The binding site on this BrnT family toxin, from an Acidobacteriota bacterium, posed a mixed chemical problem. Aromatic rings offered a partner greasy surface to cover, while nearby carboxylates and backbone groups would need hydrogen bonds in exchange for any water they lost. The binder was a nanobody of 122 residues. Its structures and binding outcomes all came from computation, and nothing was measured.

Target sequence: MFRWDESKREKVIAEHGVDFAGIEDVFDDPFGVYYDDFNHSGEEMRYAVIGKTARYGLVILIFSAQGEEIRFITARRAEKWMVKKYERQRKRY

Starting nanobody: QVQLVESGGGLVQAGASLRLSCAASGSVSDSPLDLMGWYRQAPGKQRELVAAISAARGNTNYADSVKGRFTISRDRAKNMVYLQMNSLKPEDTAVYYCNFQEFSPGIRTHSWGQGTQVTVSS

Here is the predicted structure of the unmutated complex.
């Protein structure tokens, strides 16, 4: 299911003001925008979602998916360009 | 590949209720990232979200125009999604489509039913 490293959770709160435990609902957004995150190695594929959360509004979450396990890697509030991408996709539905 | 079949549409008077059903079959993903929902399209308008429900959490989202009147629900064991529509208004007249969003790594794909007509007369 949804998992994360607790020490990483604490770092992301300190650095970005976003708690992993408060953004699981990002996946409930039917207008979420998804990407492959190819910034690196070929070992484990990472993905990004830009989506709405109740607590923080629009966020970006970097995660990995293996079977039914979704591991949160990092998260922060969406930047202006991400908001624009989200709004463009929403208009298509 | 998921196949979706809607039922329960019809012609009713304003104030009536209808219950739409959507049966999912085929290679149904069981990812916690999956979303199921109902969209509608009236003549000359863009398709719009009516309601959605998440596979993992069962959380719901509703269009503002239907909040308090419509309820989405899921029967996971039967692979069914329902839309209970109460207090129907003429502006609810549309073709209603069942939708299933699957996460394949890197891609969120949509499957759609053929639609069911709901007509609400004043």
């Amino acid at each position: 299911m949804f998992r994360w490293d607790e020490s990483k959770r604490e770092k992301v709160i300190a650095e970005h003001g976003v708690d992993f435990a408060g953004i699981e609902d990002v996946f409930d957004d039917p207008f979420g925008v998804y990407y492959d995150d190819f910034n690196h190695s070929g070992e484990e594929m990472r993905y990004a979602v830009i989506g709405k959360t109740a607590r923080y509004g629009l966020v970006i979450l970097i995660f990995s998916a293996q079977g039914e396990e979704i591991r949160f890697i990092t998260a922060r509030r969406a930047e202006k360009w991400m908001v624009k991408k989200y709004e463009r996709q929403r208009k298509r539905y | 590949q998921v196949q979706l079949v809607e039922s329960g549409g019809g012609l009713v008077q304003a104030g009536a209720s209808l219950r739409l059903s959507c049966a999912a079959s085929g290679s149904v993903s069981d990812s916690p990232l999956d979303l199921m929902g109902w969209y509608r399209q009236a003549p000359g308008k863009q398709r719009e979200l009516v309601a959605a429900i998440s596979a993992a959490r069962g959380n719901t989202n509703y269009a503002d125009s239907v909040k308090g009147r419509f309820t989405i629900s899921r029967d996971r064991a039967k692979n069914m999604v329902y839309l209970q529509m109460n207090s129907l208004k003429p502006e609810d007249t549309a073709v209603y489509y069942c939708n299933f969003q699957e996460f394949s790594p890197g891609i969120r794909t949509h499957s759609w039913g053929q639609g069911t007509q709901v007509t609400v007369s004043s």

Residues are numbered sequentially along each chain, not by an antibody scheme. Each variant was built from, and compared with, the best design so far, called the incumbent.

The first swap, His110Trp, replaced a CDR3 histidine that packed against the target's Tyr93 and hydrogen-bonded to it. The model suggested higher affinity than before, and the variant became the incumbent. Tryptophan kept the packing without the hydrogen bond, so its broader ring was probably worth more than the polar contact. Elsewhere, the binder's Pro32 reached target Ile70, and its Gln46 bonded to the backbone of target Arg92.

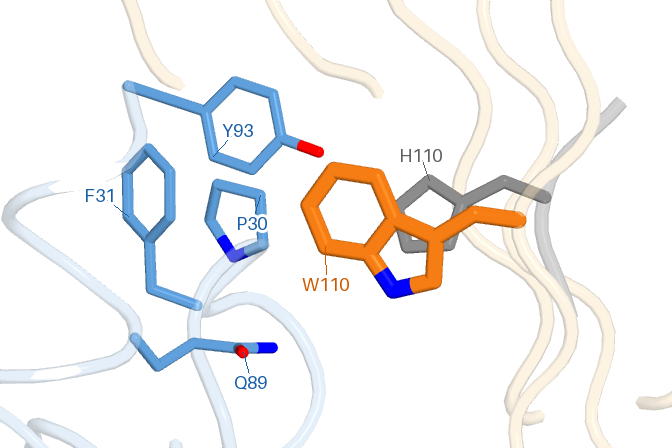
His110Trp near target Pro30, Phe31 and Tyr93, with the old side chain gray, the new one orange and target residues blue. These views use one predicted model apiece and draw its polar contacts as dashes; the text counts only contacts that most of the models share.

Leu33Ser changed a CDR1 leucine that lay against the target's Phe27, Phe63 and Ile70. Introduced into the incumbent, it impaired predicted binding. Serine retained only Phe27 and was presumably too small and polar to cover this hydrophobic cluster.

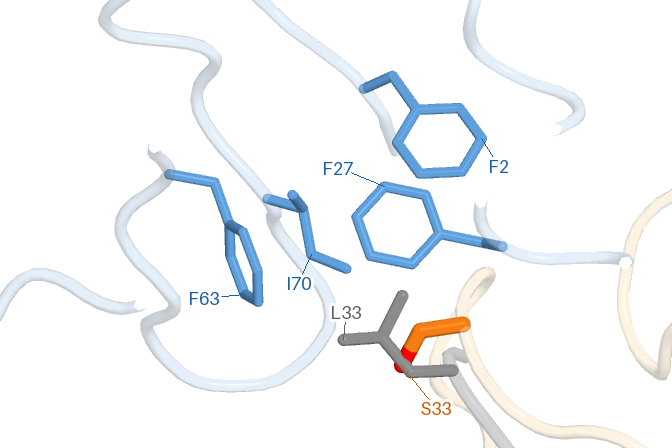
Leu33Ser beside target Phe27, Phe63 and Ile70.

Ala56Leu and Pro105Gly were tried together. The CDR2 alanine had no lasting target contact, while the CDR3 proline rested on target Tyr47. In sum, the change was predicted to be neutral, and it was not kept. Leu56 reached target Phe2 and Gly105 bonded to Tyr47 through its backbone, but the binder's Leu33 lost Phe63 and its Phe103 lost Tyr47. Gains and losses may have cancelled.

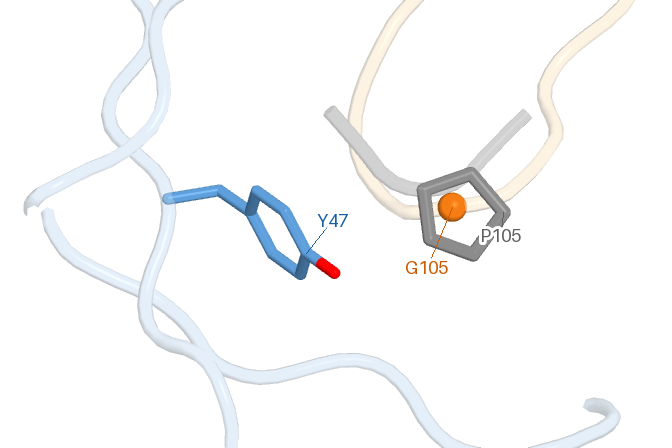
Pro105Gly beside target Tyr47.

Phe103Ile and Trp110Met altered two CDR3 aromatics, the first touching target Tyr34, Tyr47 and Phe63, the second Tyr93. The resulting sequence bound far more loosely in the model. Ile103 retained only Tyr34, while Met110 still met Tyr93. Lost aromatic surface was a plausible cause, though neither swap was tested alone.

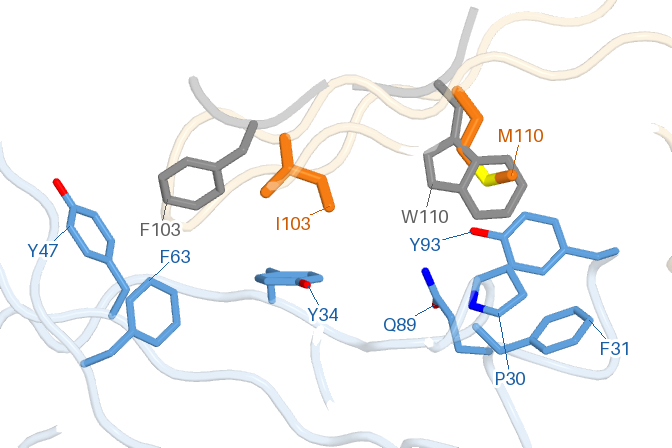
Phe103Ile and Trp110Met among target Tyr34, Tyr47, Phe63 and Tyr93.

Leu33Val shortened the leucine spanning target Phe27, Phe63 and Ile70. The computed affinity went down. Valine held Phe27 and Ile70 but missed Phe63, suggesting that this position needed reach as well as hydrophobicity.

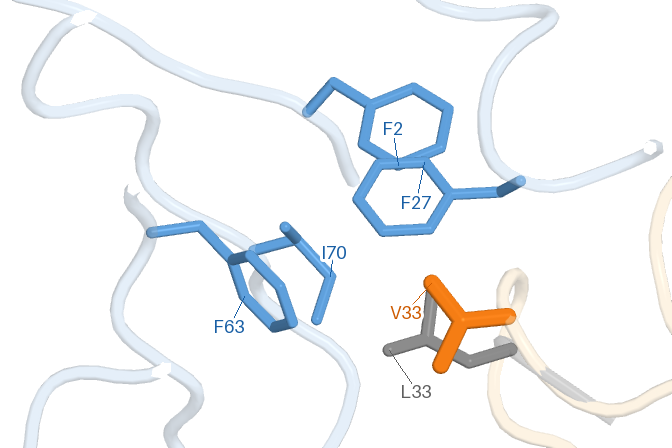
Leu33Val beside target Phe27, Phe63 and Ile70.

Gln101Tyr replaced a CDR3 glutamine that lay against target Pro30 and hydrogen-bonded to its backbone. With this swap, binding was expected to be much poorer. No reliable complex emerged, so the reason remained conjecture: a rigid ring may have been unable to fit where the flexible amide made its bond.

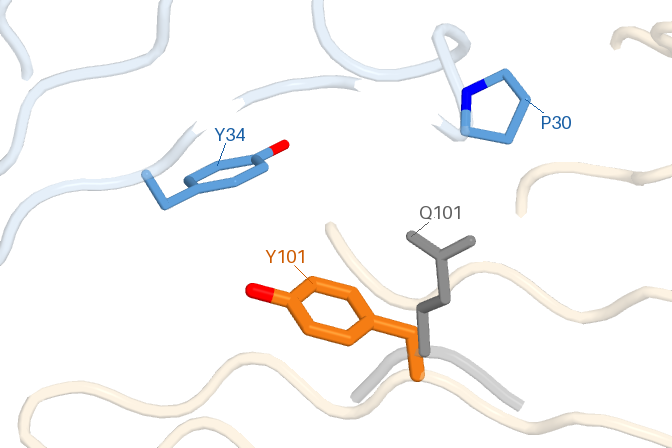
Gln101Tyr near target Pro30 and Tyr34.

Leu35Tyr enlarged a CDR1 side chain nestled against target Asp28 and Pro30. The model suggested far lower affinity and could not place the nanobody with confidence. The ring may have crowded a stretch of target that leucine already fitted closely.

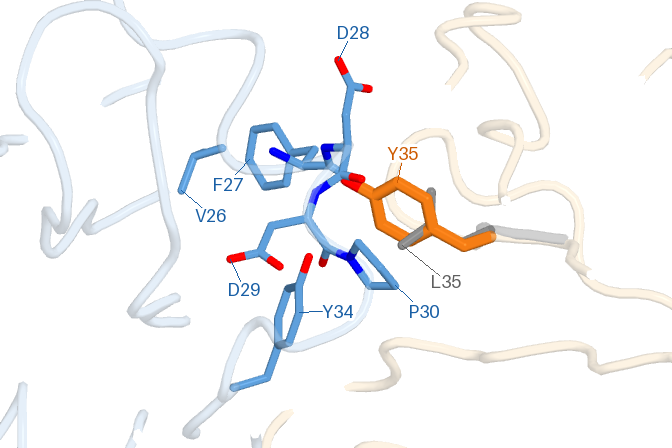
Leu35Tyr laid onto the earlier design's pose, near target Asp28 and Pro30.

Arg57His changed a CDR2 arginine that, in the incumbent, packed on target Phe2 and formed a salt bridge with Glu24. The swap severely impaired predicted binding. Histidine only grazed both residues, and the binder's Gln46 and Asn61 lost hydrogen bonds to the target backbone. Being shorter and mostly uncharged, histidine probably could not replace arginine at this acidic patch.

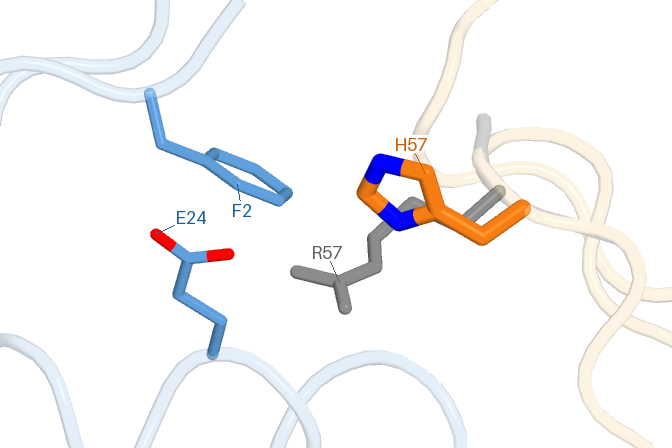
Arg57His near target Phe2 and Glu24.

Gln101His was paired with Gly106Asn in CDR3. The glutamine bonded to the backbone of target Pro30, while the glycine scarcely brushed Asp36 and Tyr47. The computed result was a large setback, with no dependable binding geometry. As with tyrosine, a ring at 101 might have disrupted the bond, but a side chain at 106 could equally have strained the loop.

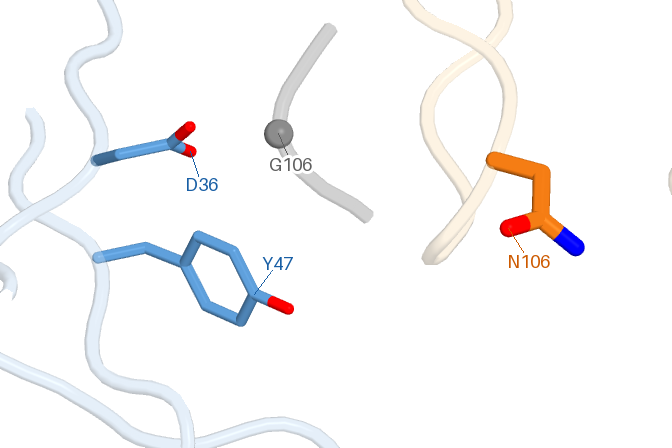
Gly106Asn laid onto the earlier design's pose, near target Asp36 and Tyr47.

Leu33Phe put a ring in place of the leucine touching target Phe27, Phe63 and Ile70. This sequence was predicted to bind more loosely. Phe33 kept Ile70 and gained Phe2 but left Phe27 and Phe63, and the binder's Phe103 picked up Phe27 and Ile70. With both smaller and larger residues faring worse, leucine's shape seemed to suit the cluster best.

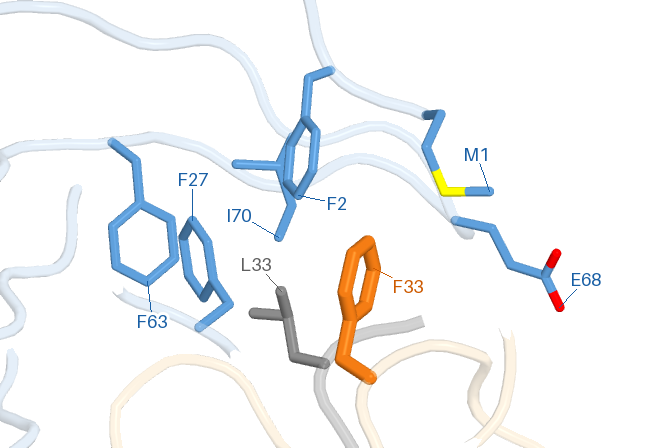
Leu33Phe among target Phe2, Phe27, Phe63 and Ile70.

Arg108Ser trimmed a CDR3 arginine that packed along target Tyr34 and hydrogen-bonded to it. Predicted affinity fell sharply, and the complex could not be modelled with confidence. Serine was probably too short to supply either interaction.

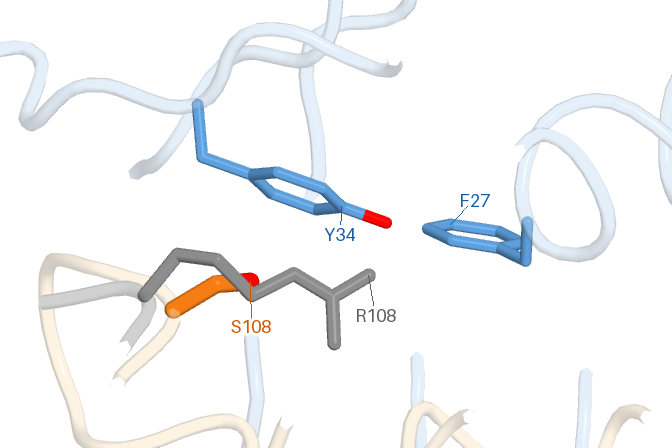
Arg108Ser near target Phe27 and Tyr34.

Ala55Leu was combined with Pro105Gly. The CDR2 alanine made no persistent contact, and the proline rested on target Tyr47. Binding was expected to be better, and both swaps entered the incumbent. Leu55 also had no steady partner and Gly105 hardly touched Tyr47, so the contacts did not explain the gain. Neither swap could be credited alone.

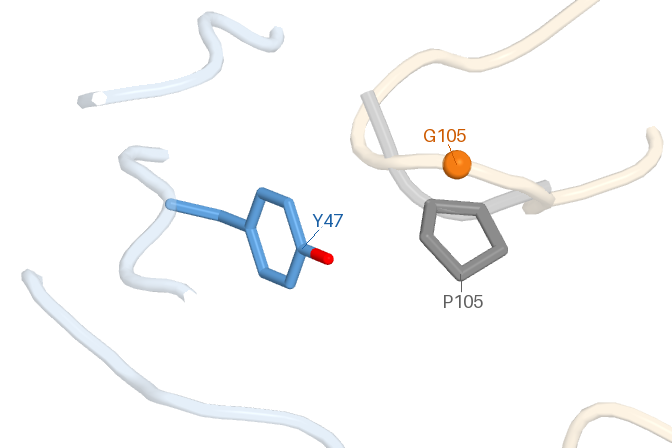
Pro105Gly next to target Tyr47.

Leu35Phe and Gly106Asp changed the leucine against target Asp28 and Pro30 and a glycine that now skimmed Tyr34, Tyr35 and Tyr47. The model suggested much lower affinity and found no trustworthy pose. Crowding at 35 would agree with the tyrosine variant, although the new charge or lost flexibility at 106 might have contributed.

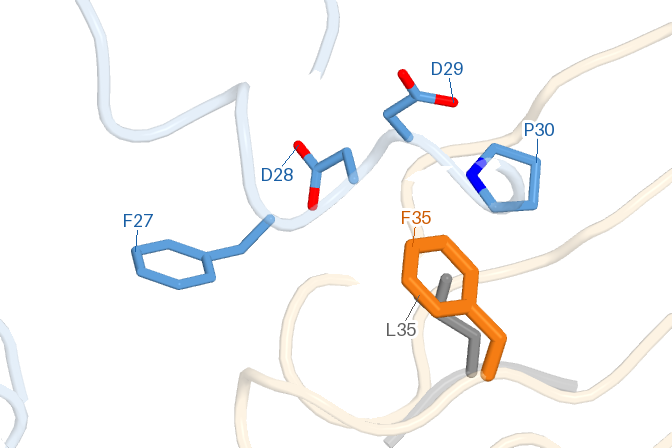
Leu35Phe near target Asp28 and Pro30.

Leu35Phe was also paired with Asn61Lys. Both original residues packed on target Pro30; the leucine also touched Asp28, and the CDR2 asparagine bonded to that residue's backbone. Together the swaps greatly impaired predicted binding, leaving the arrangement of the complex uncertain. Lysine's share was unknown, but every variant with a ring at 35 had fared alike, pointing to limited room there.

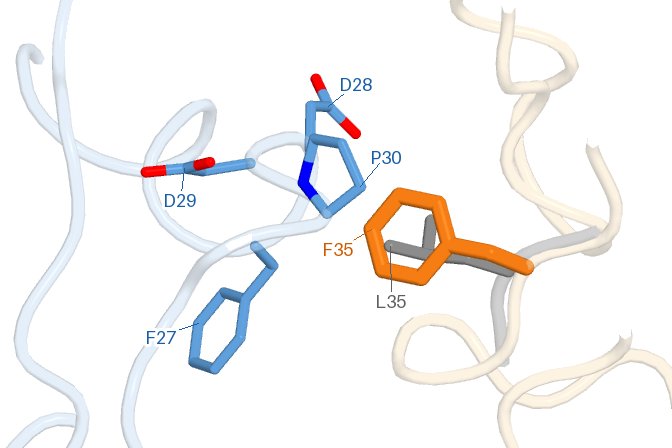
Leu35Phe alongside target Phe27, Asp28, Asp29 and Pro30.

Pro32Asn replaced a CDR1 proline lying against target Glu68 and Ile70. By prediction this was a neutral change, and the incumbent stayed. Asparagine made only glancing contact with target Met1, while the binder's Phe103 gained Phe27 and Ile70. The proline's packing appeared dispensable, perhaps because other residues could compensate.

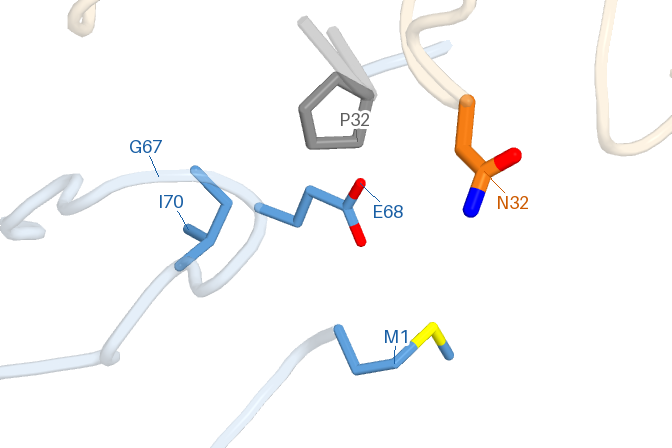
Pro32Asn near target Met1, Glu68 and Ile70.

Asn61Asp and Trp110Leu came together. The asparagine bonded to the backbone of target Asp28 and touched Pro30, while the tryptophan now covered Phe31 as well as Tyr93. This sequence bound more loosely in the model. Asp61 had no stable contact, Leu110 kept only Tyr93, and the binder's Gln46 lost its bonds to the backbone of target Lys91 and Arg92. Either swap could have been responsible, since aspartate lacks the amide's hydrogen-bond donor and leucine offers less surface than tryptophan.

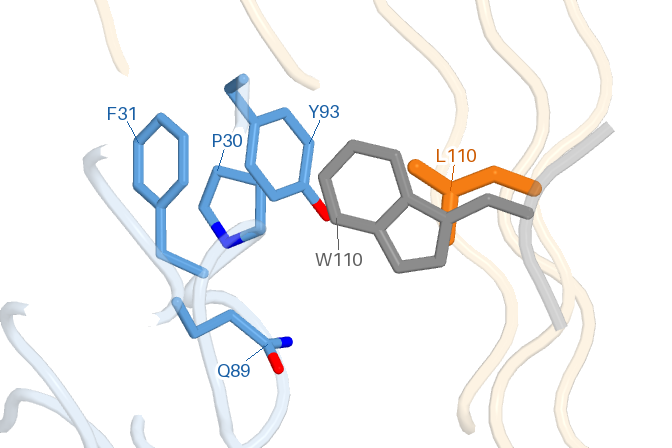
Trp110Leu near target Pro30, Phe31 and Tyr93.

Ser54Asn lengthened a CDR2 serine that had bonded to target Asp28 in the starting design but made little contact in the incumbent. Computed affinity went up, and the swap was kept. Asparagine hydrogen-bonded to Asp28, probably helped by its longer reach, and the binder's Arg57 gained packing on the same residue.

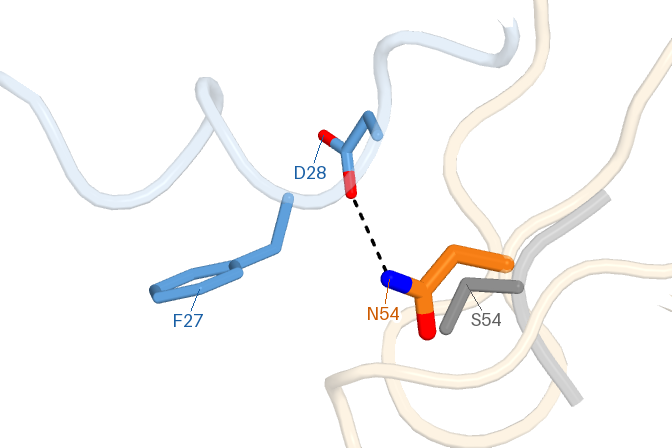
Ser54Asn beside target Phe27 and Asp28.

The best design overall thus carried Ser54Asn, Ala55Leu, Pro105Gly and His110Trp. It was predicted to bind far better than the starting nanobody, through a confidently modelled interface.

Final nanobody: QVQLVESGGGLVQAGASLRLSCAASGSVSDSPLDLMGWYRQAPGKQRELVAAINLARGNTNYADSVKGRFTISRDRAKNMVYLQMNSLKPEDTAVYYCNFQEFSGGIRTWSWGQGTQVTVSS

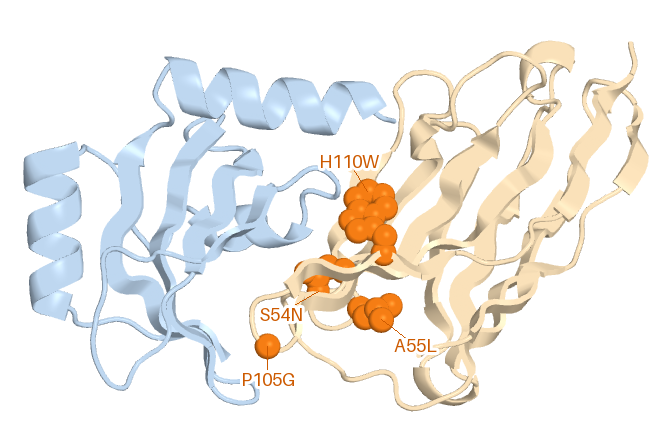
The final complex, with the target pale blue, the binder pale orange and the side chains that differ from the start as orange spheres.

For the target's hydrophobic surfaces, the predictions favored well-matched shapes: leucine at binder position 33 across Phe27, Phe63 and Ile70, leucine at 35 against Asp28 and Pro30, and tryptophan at 110 on Tyr93. Less certainly, they favored phenylalanine at 103 among Tyr34, Tyr47 and Phe63. The target's acidic Glu24 and Asp28 were best met by the binder's Arg57 and the amides of Asn54 and Asn59. The binder's Gln46, Asn61 and Gln101 bonded to the target backbone, and its long Arg108 lay along Tyr34.

The predictions argued against rings at binder positions 33, 35 and 101, smaller residues at 33, and shortening either Arg57 or Arg108. Gly106 was safest left alone, although it was only ever changed alongside another swap. Overall, they favored close-fitting hydrophobic side chains, bordered by hydrogen-bond donors and positive charge with enough reach to meet their partners.